# Tuning a minibinder against a bacterial Activator of HSP90 ATPase

The surface covered by this binder combines a stretch of helix, a strand edge and several loops dotted with prolines and aromatic rings. It belongs to a Bacillaceae protein annotated as Activator of HSP90 ATPase, and the sequence here may be just one domain of it. The 79-residue binder met that surface with its first and third helices.

Target: MLKDTRTGLVVSRKFDAPRELVFKAWTEAEHLKNWWGPKGYAMKVTMLELHPKGMFHYSQKSPEGYEIWGRFIFDEISPPDKLVFINSFSDEEGSAVRAPFNSGWPLEVVNHVGFLSSEDQTEIELFASPLNPEEHEQRSFEAALDGLHQEYSSTFSQLDEYLRMIK

Starting binder: SREAYMQLLMFLYFLFQDDVPEDSELARLYRKFKKLMESGDDDEETEKKLEKLMKKLEKAMFKFMEEQKKERKKKKKKQ

Predicted complex (target, then binder):
């Protein structure tokens, strides 16, 4: 089945904001700090270099003070309609590291984000899948798809709230 | 929100569970958390119990994560 994209995460959401603003919200540190990550977590950004192979390196700190590092490595940047990046957990130096919670979790996940304009609104279509996974890593990702969808939907709600505040 | 926090903890535990021993404190806390959440009670006492349990569960999860990081470092040094 060519559309067995069920092996990856698919999330779609409309936002009441122009595509150019939504694209900036995904590509500028001052925007990302306000919506990317679990609700209530505080982001610190050490770097954002918006070019192919550039890195967005950040941490997320829970209200209890627990800190986890992550990164994007940008693969394709086509303003204002497409962004492709490789997301992973990272160390404080920006190297990819395995997820601290599951040794079988894929090291890197590729995210394809499409921004579709409709009047004054933007629809985001996100597809995420493991990059070069071992078979057991792919299965772990697939087993987690419902939870991933819930977490991305929560994050997209934060983006929606943020965009309504700044537009 | 409390709902987003609950969902995050459930998702994180789902990701952990293959590595979590059934007789561990983390597994015991999670079972208590699920039982209380599935009760459907929304009264003030139940909400306070749930909030307290979620904090304990989060602490146990981060301890588990730190332990797993140490195990990976030990494996990395051996190789």
């Amino acid at each position: 089945m060519l559309k067995d994209t069920r092996t990856g995460l698919v999330v779609s959401r409309k936002f009441d904001a122009p595509r150019e603003l939504v694209f900036k919200a995904w590509t500028e540190a001052e925007h990302l700090k306000n919506w990317w990550g679990p609700k209530g977590y505080a982001m610190k950004v050490t770097m954002l270099e918006l070019h192919p192979k550039g890195m967005f390196h950040y941490s997320q700190k829970s209200p209890e003070g627990y800190e986890i590092w992550g990164r994007f490595i940008f693969d394709e940047i086509s303003p204002p309609d497409k962004l492709v990046f490789i997301n992973s957990f990272s160390d404080e130096e920006g190297s990819a590291v395995r997820a601290p919670f599951n040794s079988g979790w894929p090291l890197e996940v590729v995210n394809h984000v499409g921004f579709l304009s409709s009047e004054d609104q933007t629809e985001i279509e996100l597809f995420a899948s493991p990059l070069n996974p071992e078979e057991h890593e792919q299965r772990s990702f697939e087993a987690a798809l419902d939870g991933l969808h819930q977490e991305y939907s929560s994050t997209f709600s934060q983006l929606d709230e943020y965009l309504r505040m700044i537009k | 929100s409390r709902e987003a926090y609950m969902q995050l903890l459930m998702f994180l535990y789902f990701l952990f569970q293959d590595d979590v021993p059934e007789d561990s404190e983390l597994a015991r806390l999670y079972r208590k958390f699920k039982k209380l959440m599935e009760s459907g009670d929304d009264d003030e006492e139940t909400e306070k119990k749930l909030e307290k349990l979620m904090k304990k569960l989060e602490k146990a999860m981060f301890k588990f994560m730190e332990e797993q990081k140490k195990e990976r470092k030990k494996k990395k040094k051996k190789q």

Nothing was tested at the bench: every structure and every effect on binding is a computed prediction. In each round, a script made one or more swaps in the reference, meaning the best design so far.

## Round 1: F14D

F14, on the binder's first helix, lay against the target's A143 and A144. With aspartate there, the binder's hold was predicted to loosen.

The variant could not be placed reliably on the target. Alanines offer a charged group no partner, so losing their nonpolar cover was a likely cost.

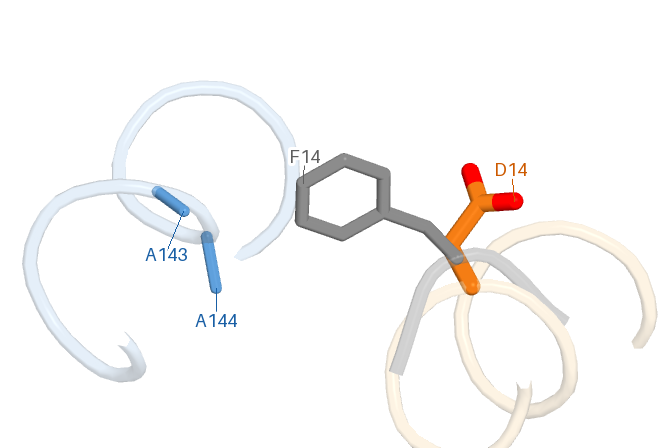
F14D near the target's A143 and A144, with the old side chain gray, the new one orange and target residues blue. Throughout, dashed lines are the polar contacts of just the one model drawn; a bond that most other predictions lack is treated as absent in the text.

## Round 2: Q7D, F14M and K69L

The binder's Q7 grazed the target's E151, F14 covered the two alanines, and K69, on the third helix, rested on the target's P100. The triple variant was a worse predicted binder than the reference.

Its position was uncertain. Aspartate may have repelled E151, or methionine may have replaced the flat ring poorly, but no single swap can be blamed.

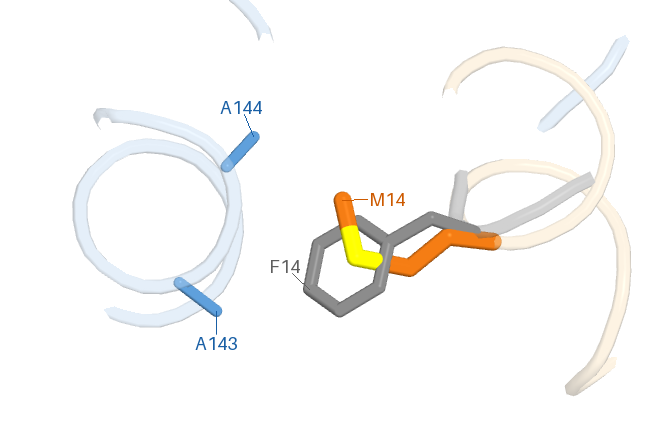
F14M beside the target's A143 and A144.

## Round 3: E58F

E58, on the third helix, touched the target's Y66 and sat near the like charge of its E64. When phenylalanine was modeled there, the complex was strongly destabilized.

No dependable binding geometry emerged. Although the swap removed a possible repulsion, a rigid ring may have been too bulky for this spot.

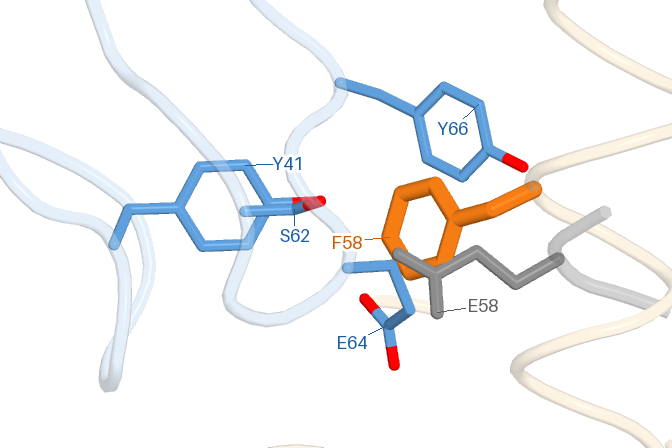
E58F with the target's Y41, S62, E64 and Y66.

## Round 4: F11Y, F16H and F62Q

The binder's F11 lay along the target helix at G147, L148 and E151, while F16 met the target's F101 and F62 its Y66. Relative to the reference, the variant was predicted to bind far worse.

It had no convincing placement. Each swap made a nonpolar contact more polar, and any or all of them could have hurt.

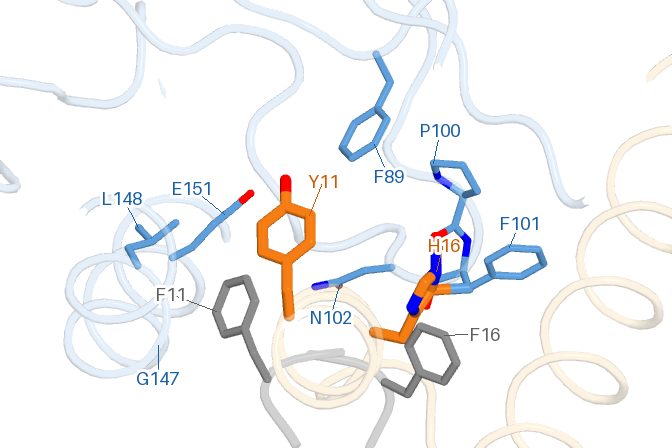
F11Y and F16H among the target's F89, P100, F101, N102, G147, L148 and E151.

## Round 5: L36V

L36, on the second helix, had no lasting contact with the target. With valine in place, the modeled binder engaged about as well as the reference.

V36 also stayed clear of the target, which probably explains the indifference. The swap was not kept.

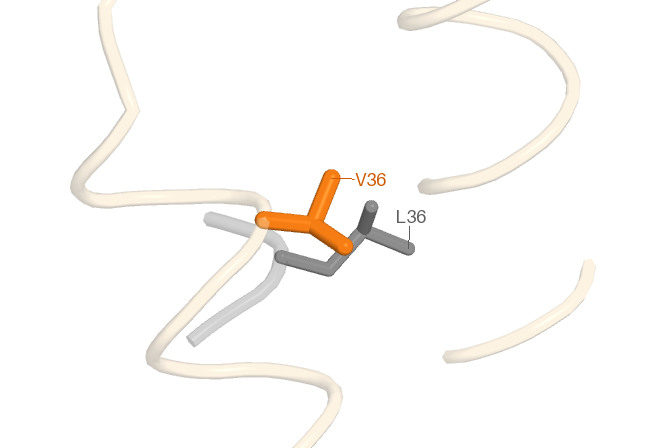
L36V, with no target residue near enough to draw.

## Round 6: L15A, F62N and F64H

The binder's L15 nestled against the target's F101 and W105 and made a backbone hydrogen bond with its N102. F62 leaned on the target's Y66, and F64 brushed its F101. Given these swaps, the predicted hold loosened sharply.

The model could not settle on a complex. Stripping nonpolar surface from both binding helices plausibly did the damage, though the individual shares are unknown.

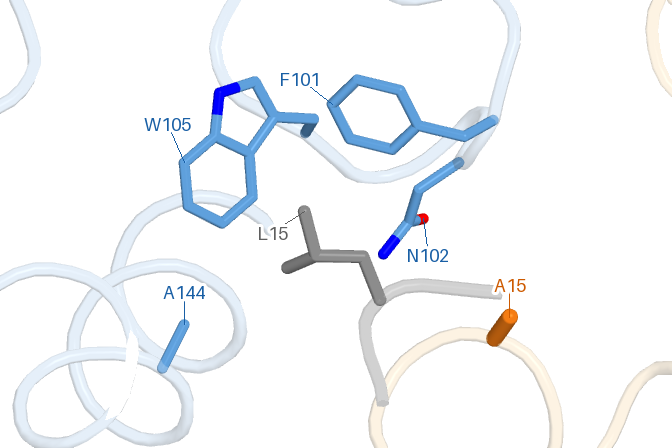
L15A, laid onto the earlier design's pose, with the target's F101, N102, W105 and A144.

## Round 7: S1G, L15V and F16I

S1, at the binder's tip, skimmed the target's K39, while L15 and F16 both met the target's F101. This variant came out as a far worse predicted binder than the reference.

Its docking was unresolved. Valine and isoleucine are nonpolar, but they branch close to the backbone and may have fitted the helix or the target's rings badly. The glycine's effect could not be separated from theirs.

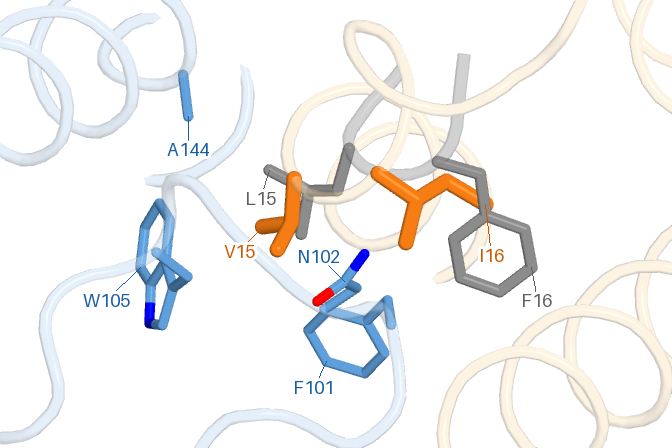
L15V and F16I near the target's F101, N102, W105 and A144.

## Round 8: L8H, E58V and F62H

The binder's L8 sat against the target's P38 and Y41, E58 was near the target's E64 and Y66, and F62 also touched that tyrosine. When the three swaps were modeled, the complex was stabilized, and the variant became the reference.

H8 kept leucine's neighbors and added hydrogen bonds to the target's Y41 and E151. V58 met the target's E64 without a competing charge, and H62 stayed on its Y66. The binder's Y5 also gained contact with Y41 and a hydrogen bond to E64. New polar pairings and relief of repulsion may both have helped, but the credit belongs to the set.

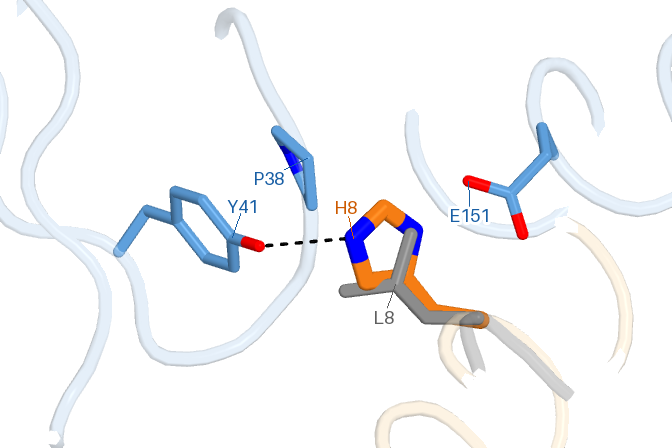
L8H with the target's P38, Y41 and E151.

## Round 9: E66M

The binder's E66, on the third helix, had no steady partner on the target. Relative to the reference, E66M was expected to bind about the same.

Methionine found no partner either, and the binder's Y5 lost contact with the target's Y41 at no evident cost. The reference stood.

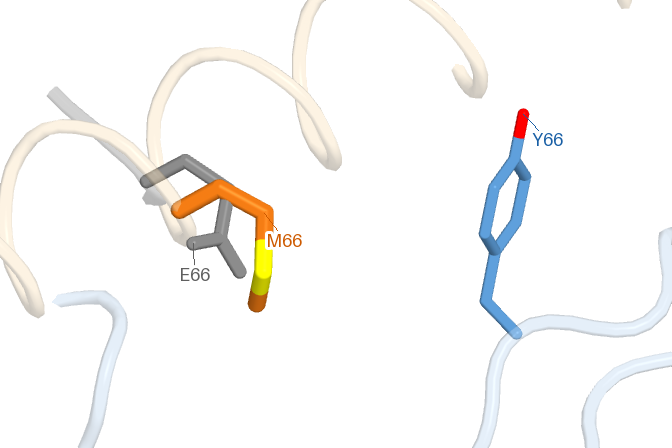
The binder's E66M and the target's Y66.

## Round 10: Q68F

Q68, farther along the third helix, only just reached the target's P100. With phenylalanine in place, predicted engagement was better than the reference's, and the swap was carried forward.

F68 spread across the target's P100, F101, N102 and S103, and the binder's R72 picked up contact with the target's R98. The broad ring probably covered loop surface that glutamine had left unused.

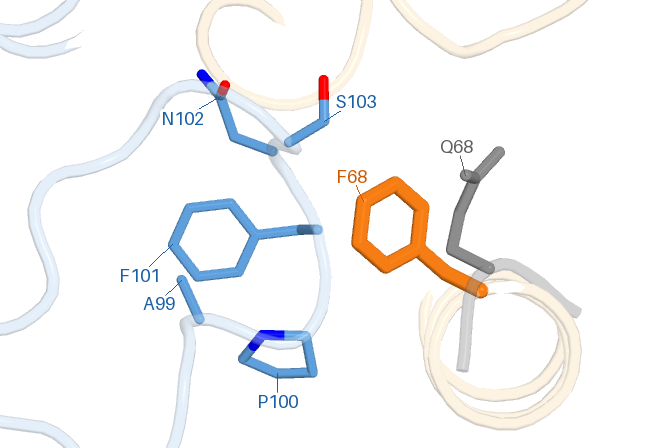
Q68F beside the target's A99, P100, F101, N102 and S103.

## Round 11: H62V

The binder's H62 rested on the target's Y66. With valine substituted, the hold was predicted to loosen.

V62 still reached the tyrosine, but the binder's A4, Y5 and F11 lost contact with the target's K39, Y41 and A144, respectively. A ring here may help seat the whole binder in a way a short, branched side chain cannot.

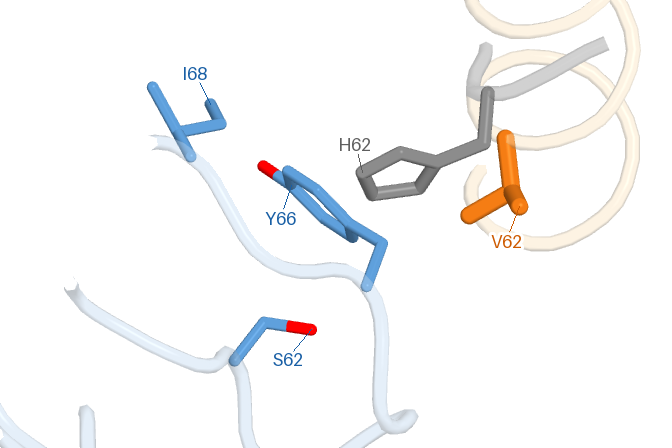
H62V with the target's S62, Y66 and I68.

## Round 12: F16M

F16, on the first helix, touched the target's F101. The methionine variant was a better computed binder and took over as the reference.

M16 kept the same partner. Elsewhere, the binder's R72 gained a hydrogen bond to the target's R98 backbone, while A4 lost contact with the target's K39. The contacts don't clearly explain the gain. A flexible, unbranched nonpolar chain may simply fit F101 better, which would be consistent with the earlier histidine and isoleucine variants, though those carried other swaps.

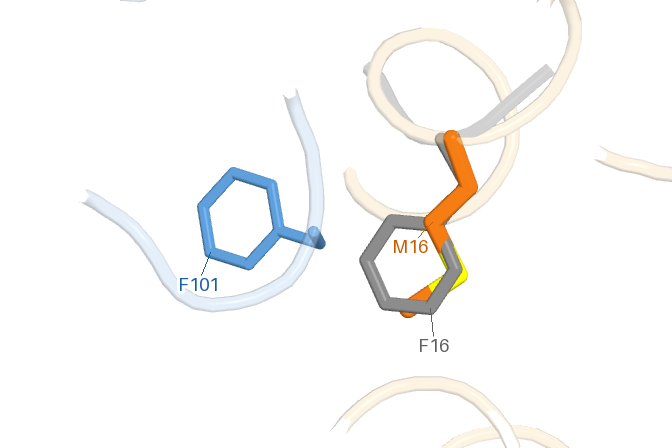
F16M next to the target's F101.

## Round 13: H62F

This swap restored the starting residue where the binder's H62 met the target's Y66. When it was modeled, the complex was essentially unaffected, so histidine stayed.

F62 touched the target's Y66 and I68, while the binder's F64 lost contact with the target's F101. Either ring seemed to serve, suggesting that a flat shape mattered more here than polarity.

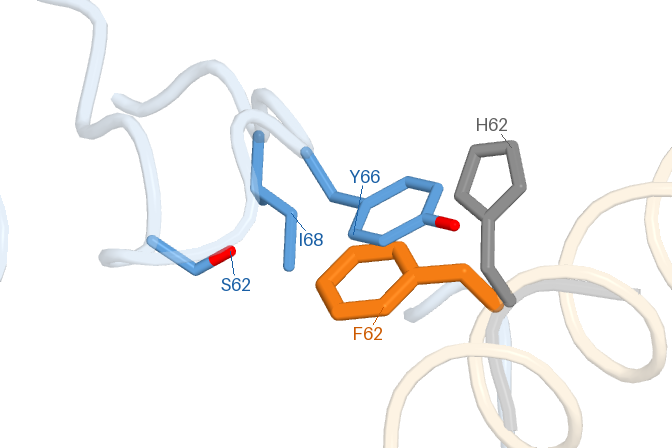
H62F with the target's S62, Y66 and I68.

## Round 14: D19F, E51R and H62F

The binder's D19 lightly touched the target's S103, E51 had no regular target contact, and H62 lay on the target's Y66. Relative to the reference, the trio was predicted to bind about the same, and it was not adopted.

F19 reached the target's N102 and S103, R51 remained unpaired, and F62 again met Y66 and I68. The binder's L12 and K59 gained contact with the target's F101 and Y66, respectively. Why the extra contact brought no benefit is unclear.

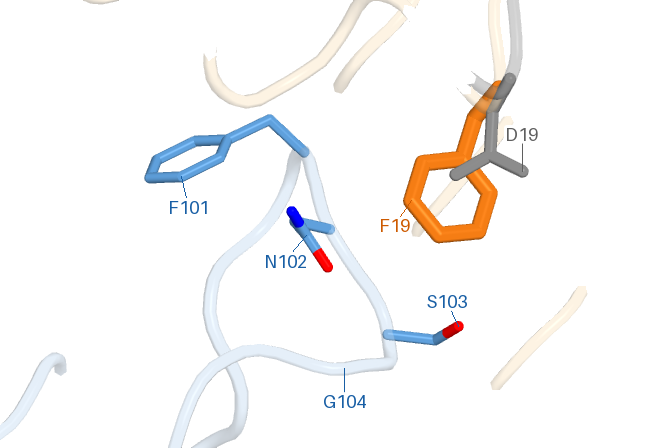
D19F near the target's F101, N102, S103 and G104.

## Round 15: F11W

The binder's F11 lay along the target's A144, G147, L148 and E151. With tryptophan in place, the modeled target was engaged less well than by the reference.

W11 kept those neighbors and also reached the target's W105. The binder's A4 regained the target's K39, but R72 lost its hydrogen bond to the R98 backbone. The larger ring may have nudged the binder out of its preferred seat.

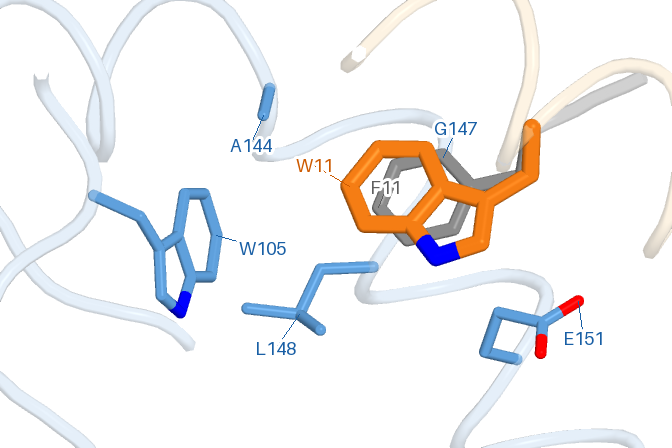
F11W among the target's W105, A144, G147, L148 and E151.

## What this target wants

The best design came from round 12 and carried L8H, F16M, E58V, F62H and Q68F. It was predicted to bind far better than the start, with a confidently modeled interface.

Final binder: SREAYMQHLMFLYFLMQDDVPEDSELARLYRKFKKLMESGDDDEETEKKLEKLMKKLVKAMHKFMEEFKKERKKKKKKQ

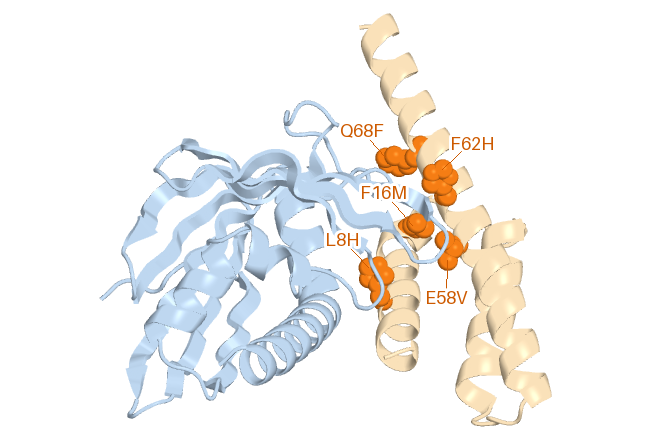
The final complex, with the target pale blue, the binder pale orange and side chains that differ from the start as orange spheres.

The predictions favor nonpolar cover for the target loop around P100 and F101. The binder supplied it with leucine at 15, flexible methionine at 16 and phenylalanine at 68, supported by F64, M65 and K69, while R72 hydrogen-bonded to the target's R98 and A99 backbone. Against the target helix, they favor phenylalanine at binder positions 11 and 14.

Near the target's Y41, E64 and E151, the favored design paired rings with hydrogen bonds through the binder's Y5 and H8. It had a small, uncharged valine at 58, although H8 and V58 were only tested as part of a set. Binder position 62 preferred a ring against the target's Y66, with histidine or phenylalanine serving equally.

The models argue against aspartate at binder position 14, valine at 62, and added bulk such as tryptophan at 11 or phenylalanine at 58. More tentatively, they discourage shortening L15 or making several nonpolar contacts polar at once. Touching more of the target did not by itself improve predicted binding.